The starting design is a minibinder of 82 residues, set against a DUF6950 domain-containing protein from Hyphomicrobiales.

Target sequence: MLVTFLADLARRPFRWGECDCSLIIADWWRVNHGVDPAAHLRGTYADEPACEALLAREGGRRALVTRLATSVGALPTDTPSPGDFGVVSGGVVTEMPAIMTPDGKWAVKSRRGLIVFAPAEINASWRI

Starting binder sequence: MDFELIYDAESGTLFRVQQKEDPEGIYYDMYRYYEDDSQGNAIARFIPDKDGKLSFKALNMPEDITLDDIKEVKEALNEIIN

Backbone model:
């Protein structure tokens, strides 16, 4: 359930390589489909510099999310609905993995909590 | 950009911070977060100065909410907007 997942996500501590800005998409997919597309990434980095090195090797957050979505057969969409996921930009965030909220905004997991906003750009999105 | 922050304080209380604007500028109101999307009275207001530095003004502080909670939320908000 989207509402319960987002509330639990707000409470979960941010931890690099376990629950961070990118891994929330994989957590959400697992809750819905029973498969963790990021299983191979969990525990392979433990701090921000290591995460940034991983992202550089992957070509950035958008490239990583695209590869993970493709690996599990997620269908791209130009018209996302609540619960769909993607990569969004605007204001305080650039190309961040996010989940669409029930009211049509997008939620991003940050070190300091869950940020919910209307993005300036949806760089890519997929159906859950 | 119109955003909100949902913050899990060390006390175990979830807070919601909503960006707002009036003719005098942008400010941020702090609320207790409820999963049913209900909203009580604003606990505190954070107001940026010309340099973006936040001060706060207590508005309605329930007995179980502390100044440490407000300071935690202020630090988290500051890290996001600056």
């Amino acid at each position: 359930m989207l509402v319960t997942f987002l509330a639990d996500l707000a409470r979960r501590p941010f931890r690099w390589g376990e629950c961070d800005c990118s891994l929330i998409i994989a957590d959400w997919w697992r809750v819905n489909h029973g498969v963790d597309p990021a299983a191979h990434l969990r525990g392979t980095y433990a701090d921000e510099p290591a995460c940034e090195a991983l992202l550089a090797r992957e070509g950035g957050r958008r490239a990583l999310v695209t590869r993970l979505a493709t690996s599990v057969g997620a269908l791209p969409t130009d018209t996302p609905s609540p619960g769909d996921f993607g990569v969004v930009s605007g204001g305080v965030v650039t190309e961040m993995p996010a989940i669409m909220t029930p009211d049509g905004k997008w939620a991003v997991k940050s070190r300091r909590g869950l940020i919910v906003f209307a993005p300036a750009e949806i760089n890519a999105s997929w159906r859950i | 950009m119109d955003f909100e922050l949902i913050y899990d304080a060390e006390s175990g209380t979830l807070f919601r911070v909503q960006q707002k604007e009036d003719p005098e500028g942008i400010y941020y109101d702090m609320y207790r977060y409820y999963e049913d999307d209900s909203q009580g009275n604003a606990i505190a207001r954070f107001i940026p100065d010309k340099d973006g530095k936040l001060s706060f003004k207590a508005l309605n502080m329930p007995e179980d909410i502390t100044l440490d909670d407000i300071k935690e939320v202020k630090e988290a908000l500051n890290e996001i907007i600056n």

The binder's first strand lies alongside a target strand, with backbone hydrogen bonds from its Glu4 to the target's Val116 and from its Leu6 equivalent, Ile6, to Leu114. Binder residues Asp8, Leu14 and Glu35 meet a target helix at Ala7 and Arg11, while the binder's own helix rests against the target's Val92, Arg112 and Ile115. All structures here are models, and the effects on binding are computed estimates that no experiment has tested.

The first design has glycine in place of Leu5, and the predicted effect is strongly negative. Leucine, in the binder's first strand, rests on the target's Gly113; without it, the binder cannot be placed reliably. Glycine probably leaves a gap and loosens the strand.

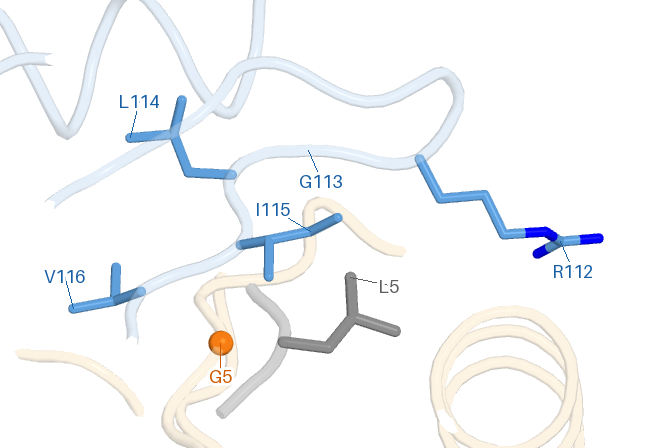
Glycine (orange) in place of Leu5 (gray), with target residues Arg112 to Val116 in blue. Each close-up shows one of several predicted models, with close polar atoms joined by dashes; a bond that most other predictions lack is treated as absent in the text.

With lysines in place of both Asp2 and Glu4, the predicted effect is about neutral, and the starting design stays. Loop position 2 loses its faint contact with the target's Lys105, Phe117 and Ala118. Lys4 keeps the packing and hydrogen bonding to Val116, as one might expect of a bond made through the backbone.

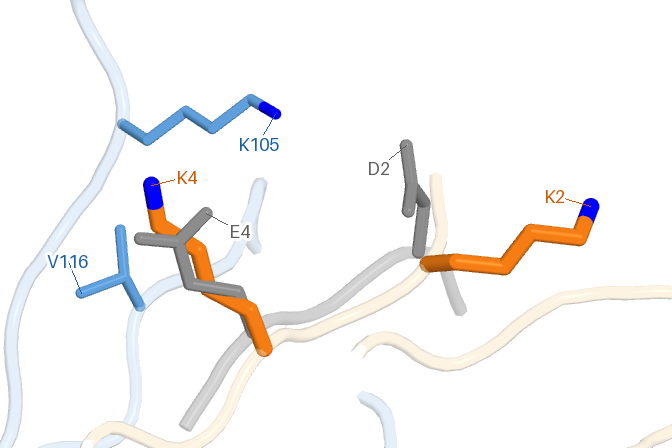
Lysines in place of Asp2 and Glu4, with the target's Lys105 and Val116.

Lysine in place of Leu5 has a strongly negative predicted effect. The packing on the target's Gly113 gives way to an uncertain binding arrangement. A positive charge may be unwelcome in this spot, close to the target's Arg112.

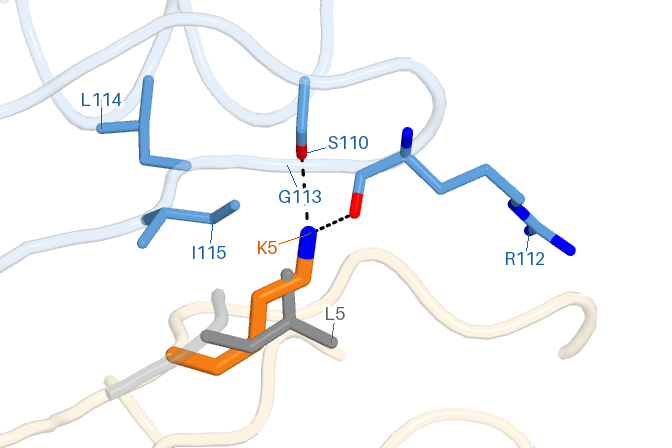
Lysine in place of Leu5, with the target's Ser110 and Arg112 to Ile115.

For asparagine in place of Met1, the predicted effect is positive, making this the best design so far. Methionine at the binder's tip lies against the target's Gly91 and Val92, whereas asparagine makes no lasting contact. The contacts do not explain the gain, but Asn1 is carried forward.

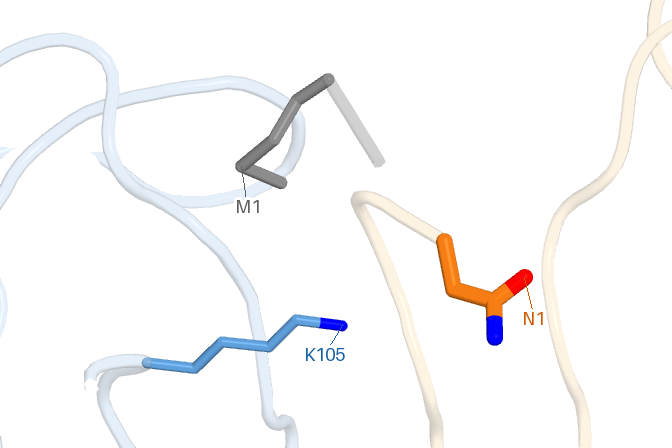
Asparagine in place of Met1, with the old binder overlaid on the new pose and the target's Lys105 drawn.

Next comes phenylalanine in place of Leu5, with a strongly negative predicted effect. The ring touches the target's Arg112 as well as Gly113, but the binder's Ile80 loses contact with Arg112, and its Asp37 comes near the target's like-charged Asp103. The larger side chain may be pushing its neighbors out of position.

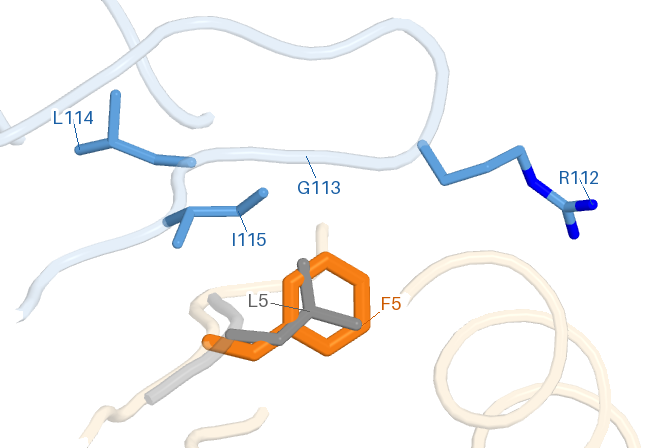
Phenylalanine in place of Leu5, with the target's Arg112 to Ile115.

Phenylalanine in place of Glu35 gives a negative predicted effect. Both side chains reach from a binder loop to the target's Ala7, so the ring finds no new partner. This site, near the target's Arg11, may prefer a polar group.

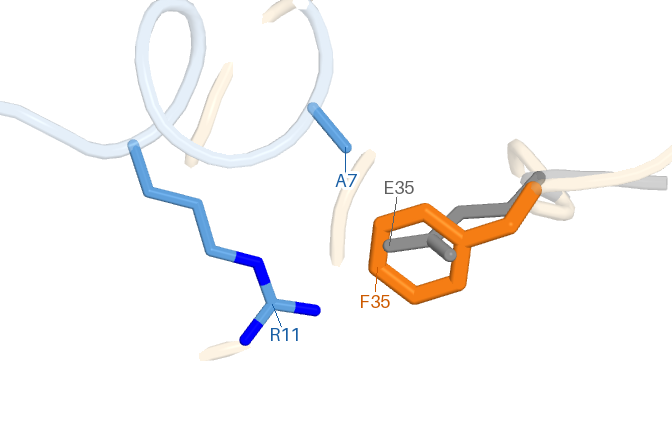
Phenylalanine in place of Glu35, with the target's Ala7 and Arg11.

Another design combines tryptophan in place of Phe3 with lysine in place of Glu4, and the predicted effect is negative. In the best design so far, the loop residue Phe3 only grazes the target's Ile115 to Phe117. Tryptophan packs against Val92 and Phe117, while Lys4 preserves the contacts with Val116. The added packing does not pay off, and neither replacement can be blamed alone.

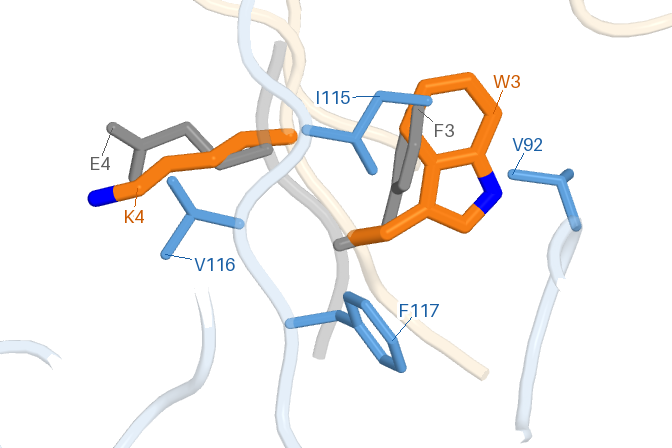
Tryptophan in place of Phe3 and lysine in place of Glu4, with the target's Val92 and Ile115 to Phe117.

Glutamine in place of Glu35 leaves predicted binding essentially unchanged and is not adopted. It sits against the target's Ala7 as glutamate does, suggesting that a polar side chain can serve here without a charge.

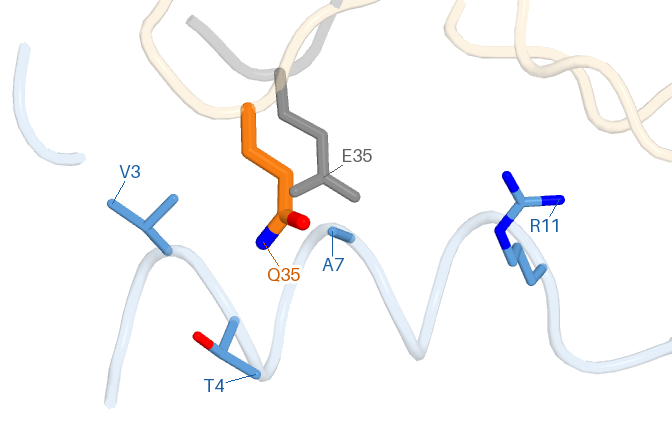
Glutamine in place of Glu35, with the target's Val3, Thr4, Ala7 and Arg11.

When alanine in place of Ile6 accompanies valine in place of Ala76, the predicted effect is strongly negative. Ile6 packs on the target's Ala10 and Leu114, and Ala76, in the binder's helix, lies against Arg112. With both replaced, the model finds no dependable fit. Lost nonpolar bulk at position 6, crowding at position 76, or both could be responsible.

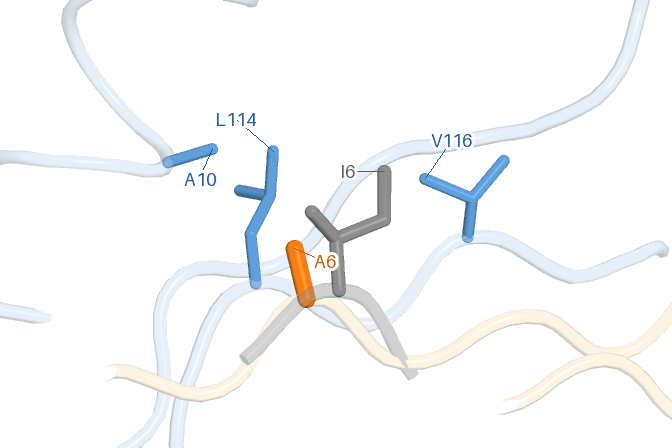
Alanine in place of Ile6, with the target's Ala10, Leu114 and Val116.

Phenylalanine in place of Asp2, together with methionine in place of Leu5, has a strongly negative predicted effect. In the model of the best design so far, Asp2 forms a backbone hydrogen bond with the target's Ala118, and Leu5 covers Gly113. The new binder's position is uncertain. Given the earlier results at position 5, methionine is a suspect, though it is not tested alone.

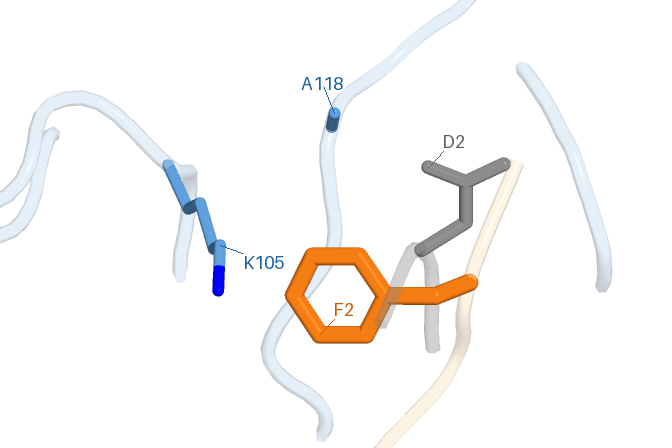
Phenylalanine in place of Asp2, with the target's Lys105 and Ala118.

The predicted effect of serine in place of Glu79 is negative. From the binder's helix, glutamate forms salt bridges with the target's Arg111 and Arg112 and packs against the latter. Serine, short and uncharged, only brushes Arg112, so the lost charge pairing is a likely cause.

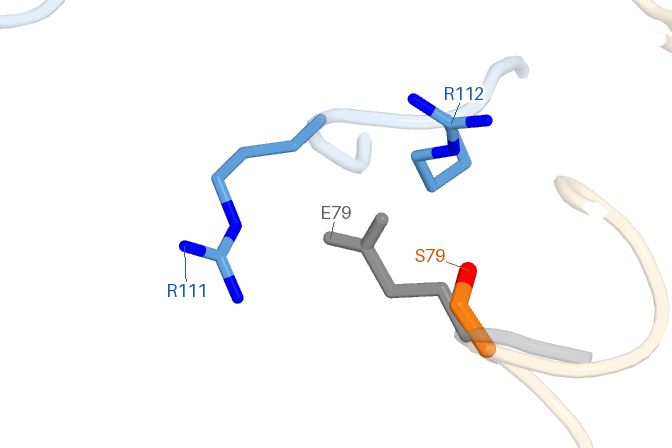
Serine in place of Glu79, with the target's Arg111 and Arg112.

With methionine in place of Leu14 and aspartate in place of Glu35, the predicted effect is roughly neutral, and neither is kept. Methionine, on the binder's second strand, extends leucine's contact with the target's Arg11 to include Ala10. Aspartate trades packing on Ala7 for a salt bridge with Arg11. Together, the new contacts appear no more useful than the old.

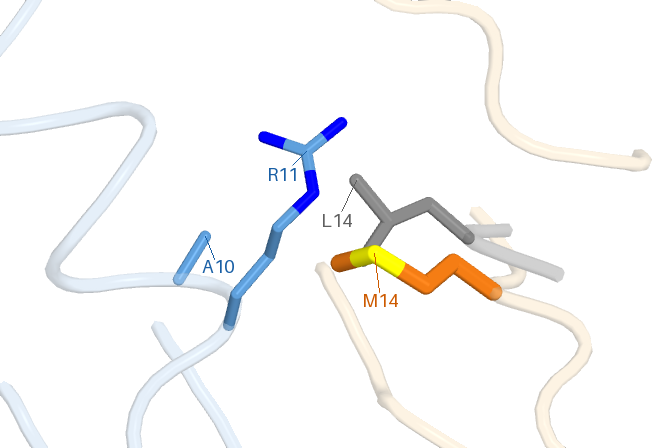
Methionine in place of Leu14, with the target's Ala10 and Arg11.

Phenylalanine in place of Asp8 brings a positive predicted effect and joins Asn1 in the best design so far. Old and new side chains both pack from the first strand onto the target's Arg11. An aromatic ring can lie along an arginine's carbon chain or stack on its charged end, which may suit this site better than a short acid does.

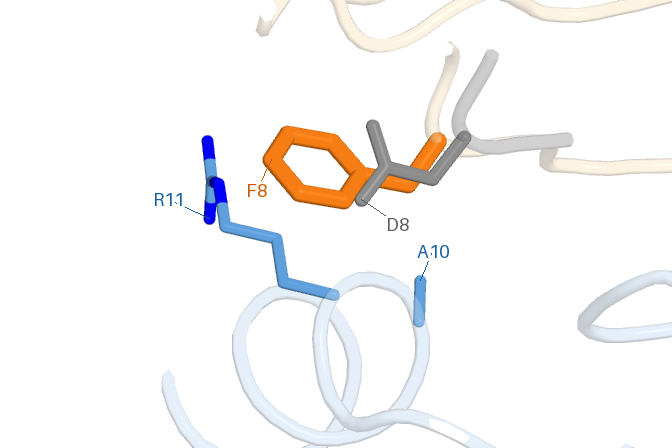
Phenylalanine in place of Asp8, with the target's Ala10 and Arg11.

For glycine in place of Asp2 plus leucine in place of Ile6, the predicted effect is positive, and both are carried forward. Position 2 shifts its light contact from the target's Phe117 and Ala118 to Lys105. Leucine retains the packing on Ala10 and Leu114 and the backbone bond to Leu114, while the binder's Tyr7 loses contact with Arg112. A more flexible loop or a better-fitting shape at position 6 might help, but the two cannot be separated.

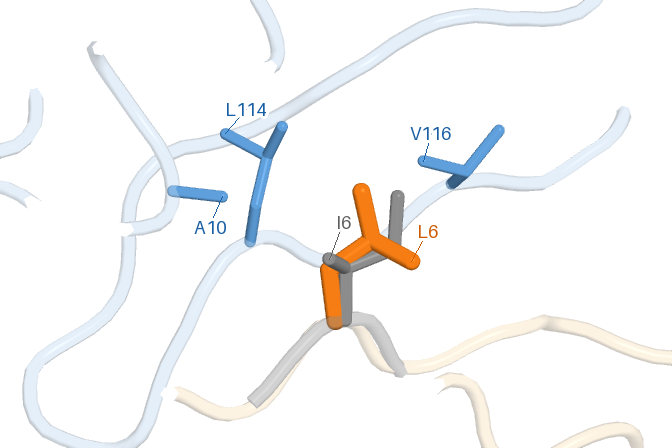
Leucine in place of Ile6, with the target's Ala10, Leu114 and Val116.

On this updated background, phenylalanine in place of Leu5 has a negative predicted effect. The ring again adds the target's Arg112 to the contact with Gly113. The penalty is smaller than before, but there may still be too little room.

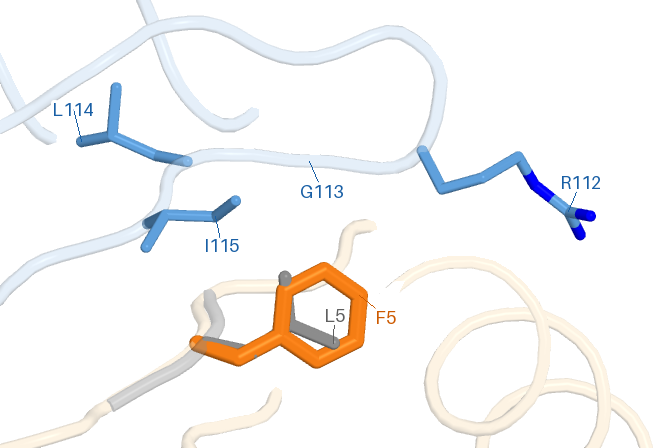
Phenylalanine in place of Leu5 on the updated binder, with the target's Arg112 to Ile115.

Pairing phenylalanine in place of Leu5 with valine in place of Ile80 gives a positive predicted effect, and this becomes the best design so far. Phe5 covers the target's Arg112 and Gly113. Valine, in the binder's helix, keeps isoleucine's contact with Ile115 but gives up Val92 and Arg112. Elsewhere, the binder's Gly2 gains a backbone hydrogen bond to the target's Lys105, and Glu4 forms a salt bridge with that lysine, despite approaching the like-charged Asp103.

Only position 80 separates this design from the previous one, so valine turns the result around, plausibly by making room for the ring. Its effect without Phe5 is unknown.

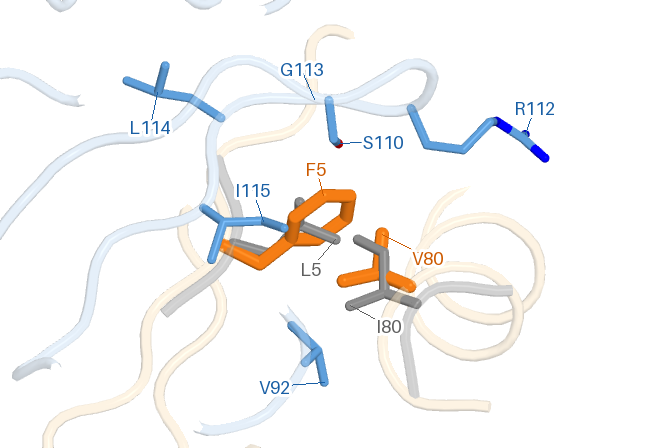
Phenylalanine in place of Leu5 and valine in place of Ile80, with the target's Val92, Ser110 and Arg112 to Ile115.

Proline in place of Asn41 has no appreciable predicted effect, so asparagine stays. Neither residue makes sustained contact with the target from this binder loop.

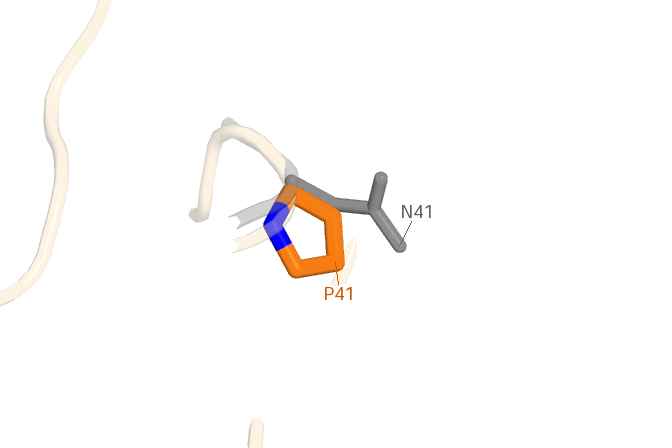
Proline in place of Asn41, with no target residue close enough to be drawn.

The best design overall carries Asn1, Gly2, Phe5, Leu6, Phe8 and Val80. Its interface is modeled with confidence, and its predicted binding is far better than that of the starting design.

Final binder sequence: NGFEFLYFAESGTLFRVQQKEDPEGIYYDMYRYYEDDSQGNAIARFIPDKDGKLSFKALNMPEDITLDDIKEVKEALNEVIN

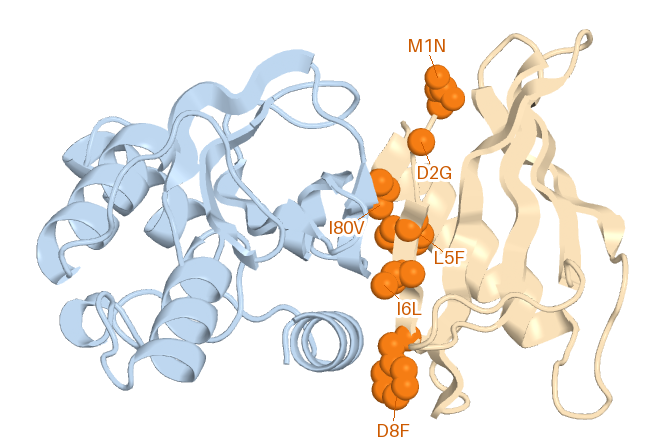
The final complex, with the target in pale blue, the binder in pale orange and the side chains that differ from the start as orange spheres.

For this target, the predictions favor a binder strand paired through positions 4 and 6 with the target's Val116 and Leu114. Position 6 suits a sizeable nonpolar residue, such as leucine, against Ala10 and Leu114, and position 8 suits phenylalanine against Arg11. Position 5 needs a nonpolar side chain that fits closely over the target's Gly113: leucine, or phenylalanine when position 80 is trimmed to valine. In the binder's helix, Glu79 is favored for its salt bridge with the target's Arg112, where the binder's Tyr7 and Ala76 also pack. At the edges, the best design has asparagine at position 1, with Gly2 and Glu4 engaging the target's Lys105, while position 35 accepts polar side chains beside the target helix.

The predictions argue against glycine or lysine at position 5, phenylalanine there without room made for it, phenylalanine at position 35, and serine at position 79. Alanine at 6 with valine at 76, phenylalanine at 2 with methionine at 5, and tryptophan at 3 with lysine at 4 are disfavored as pairs. Extra contact alone is a poor guide here, and the models appear to reward side chains that fit their neighbors in the binder as well as the target.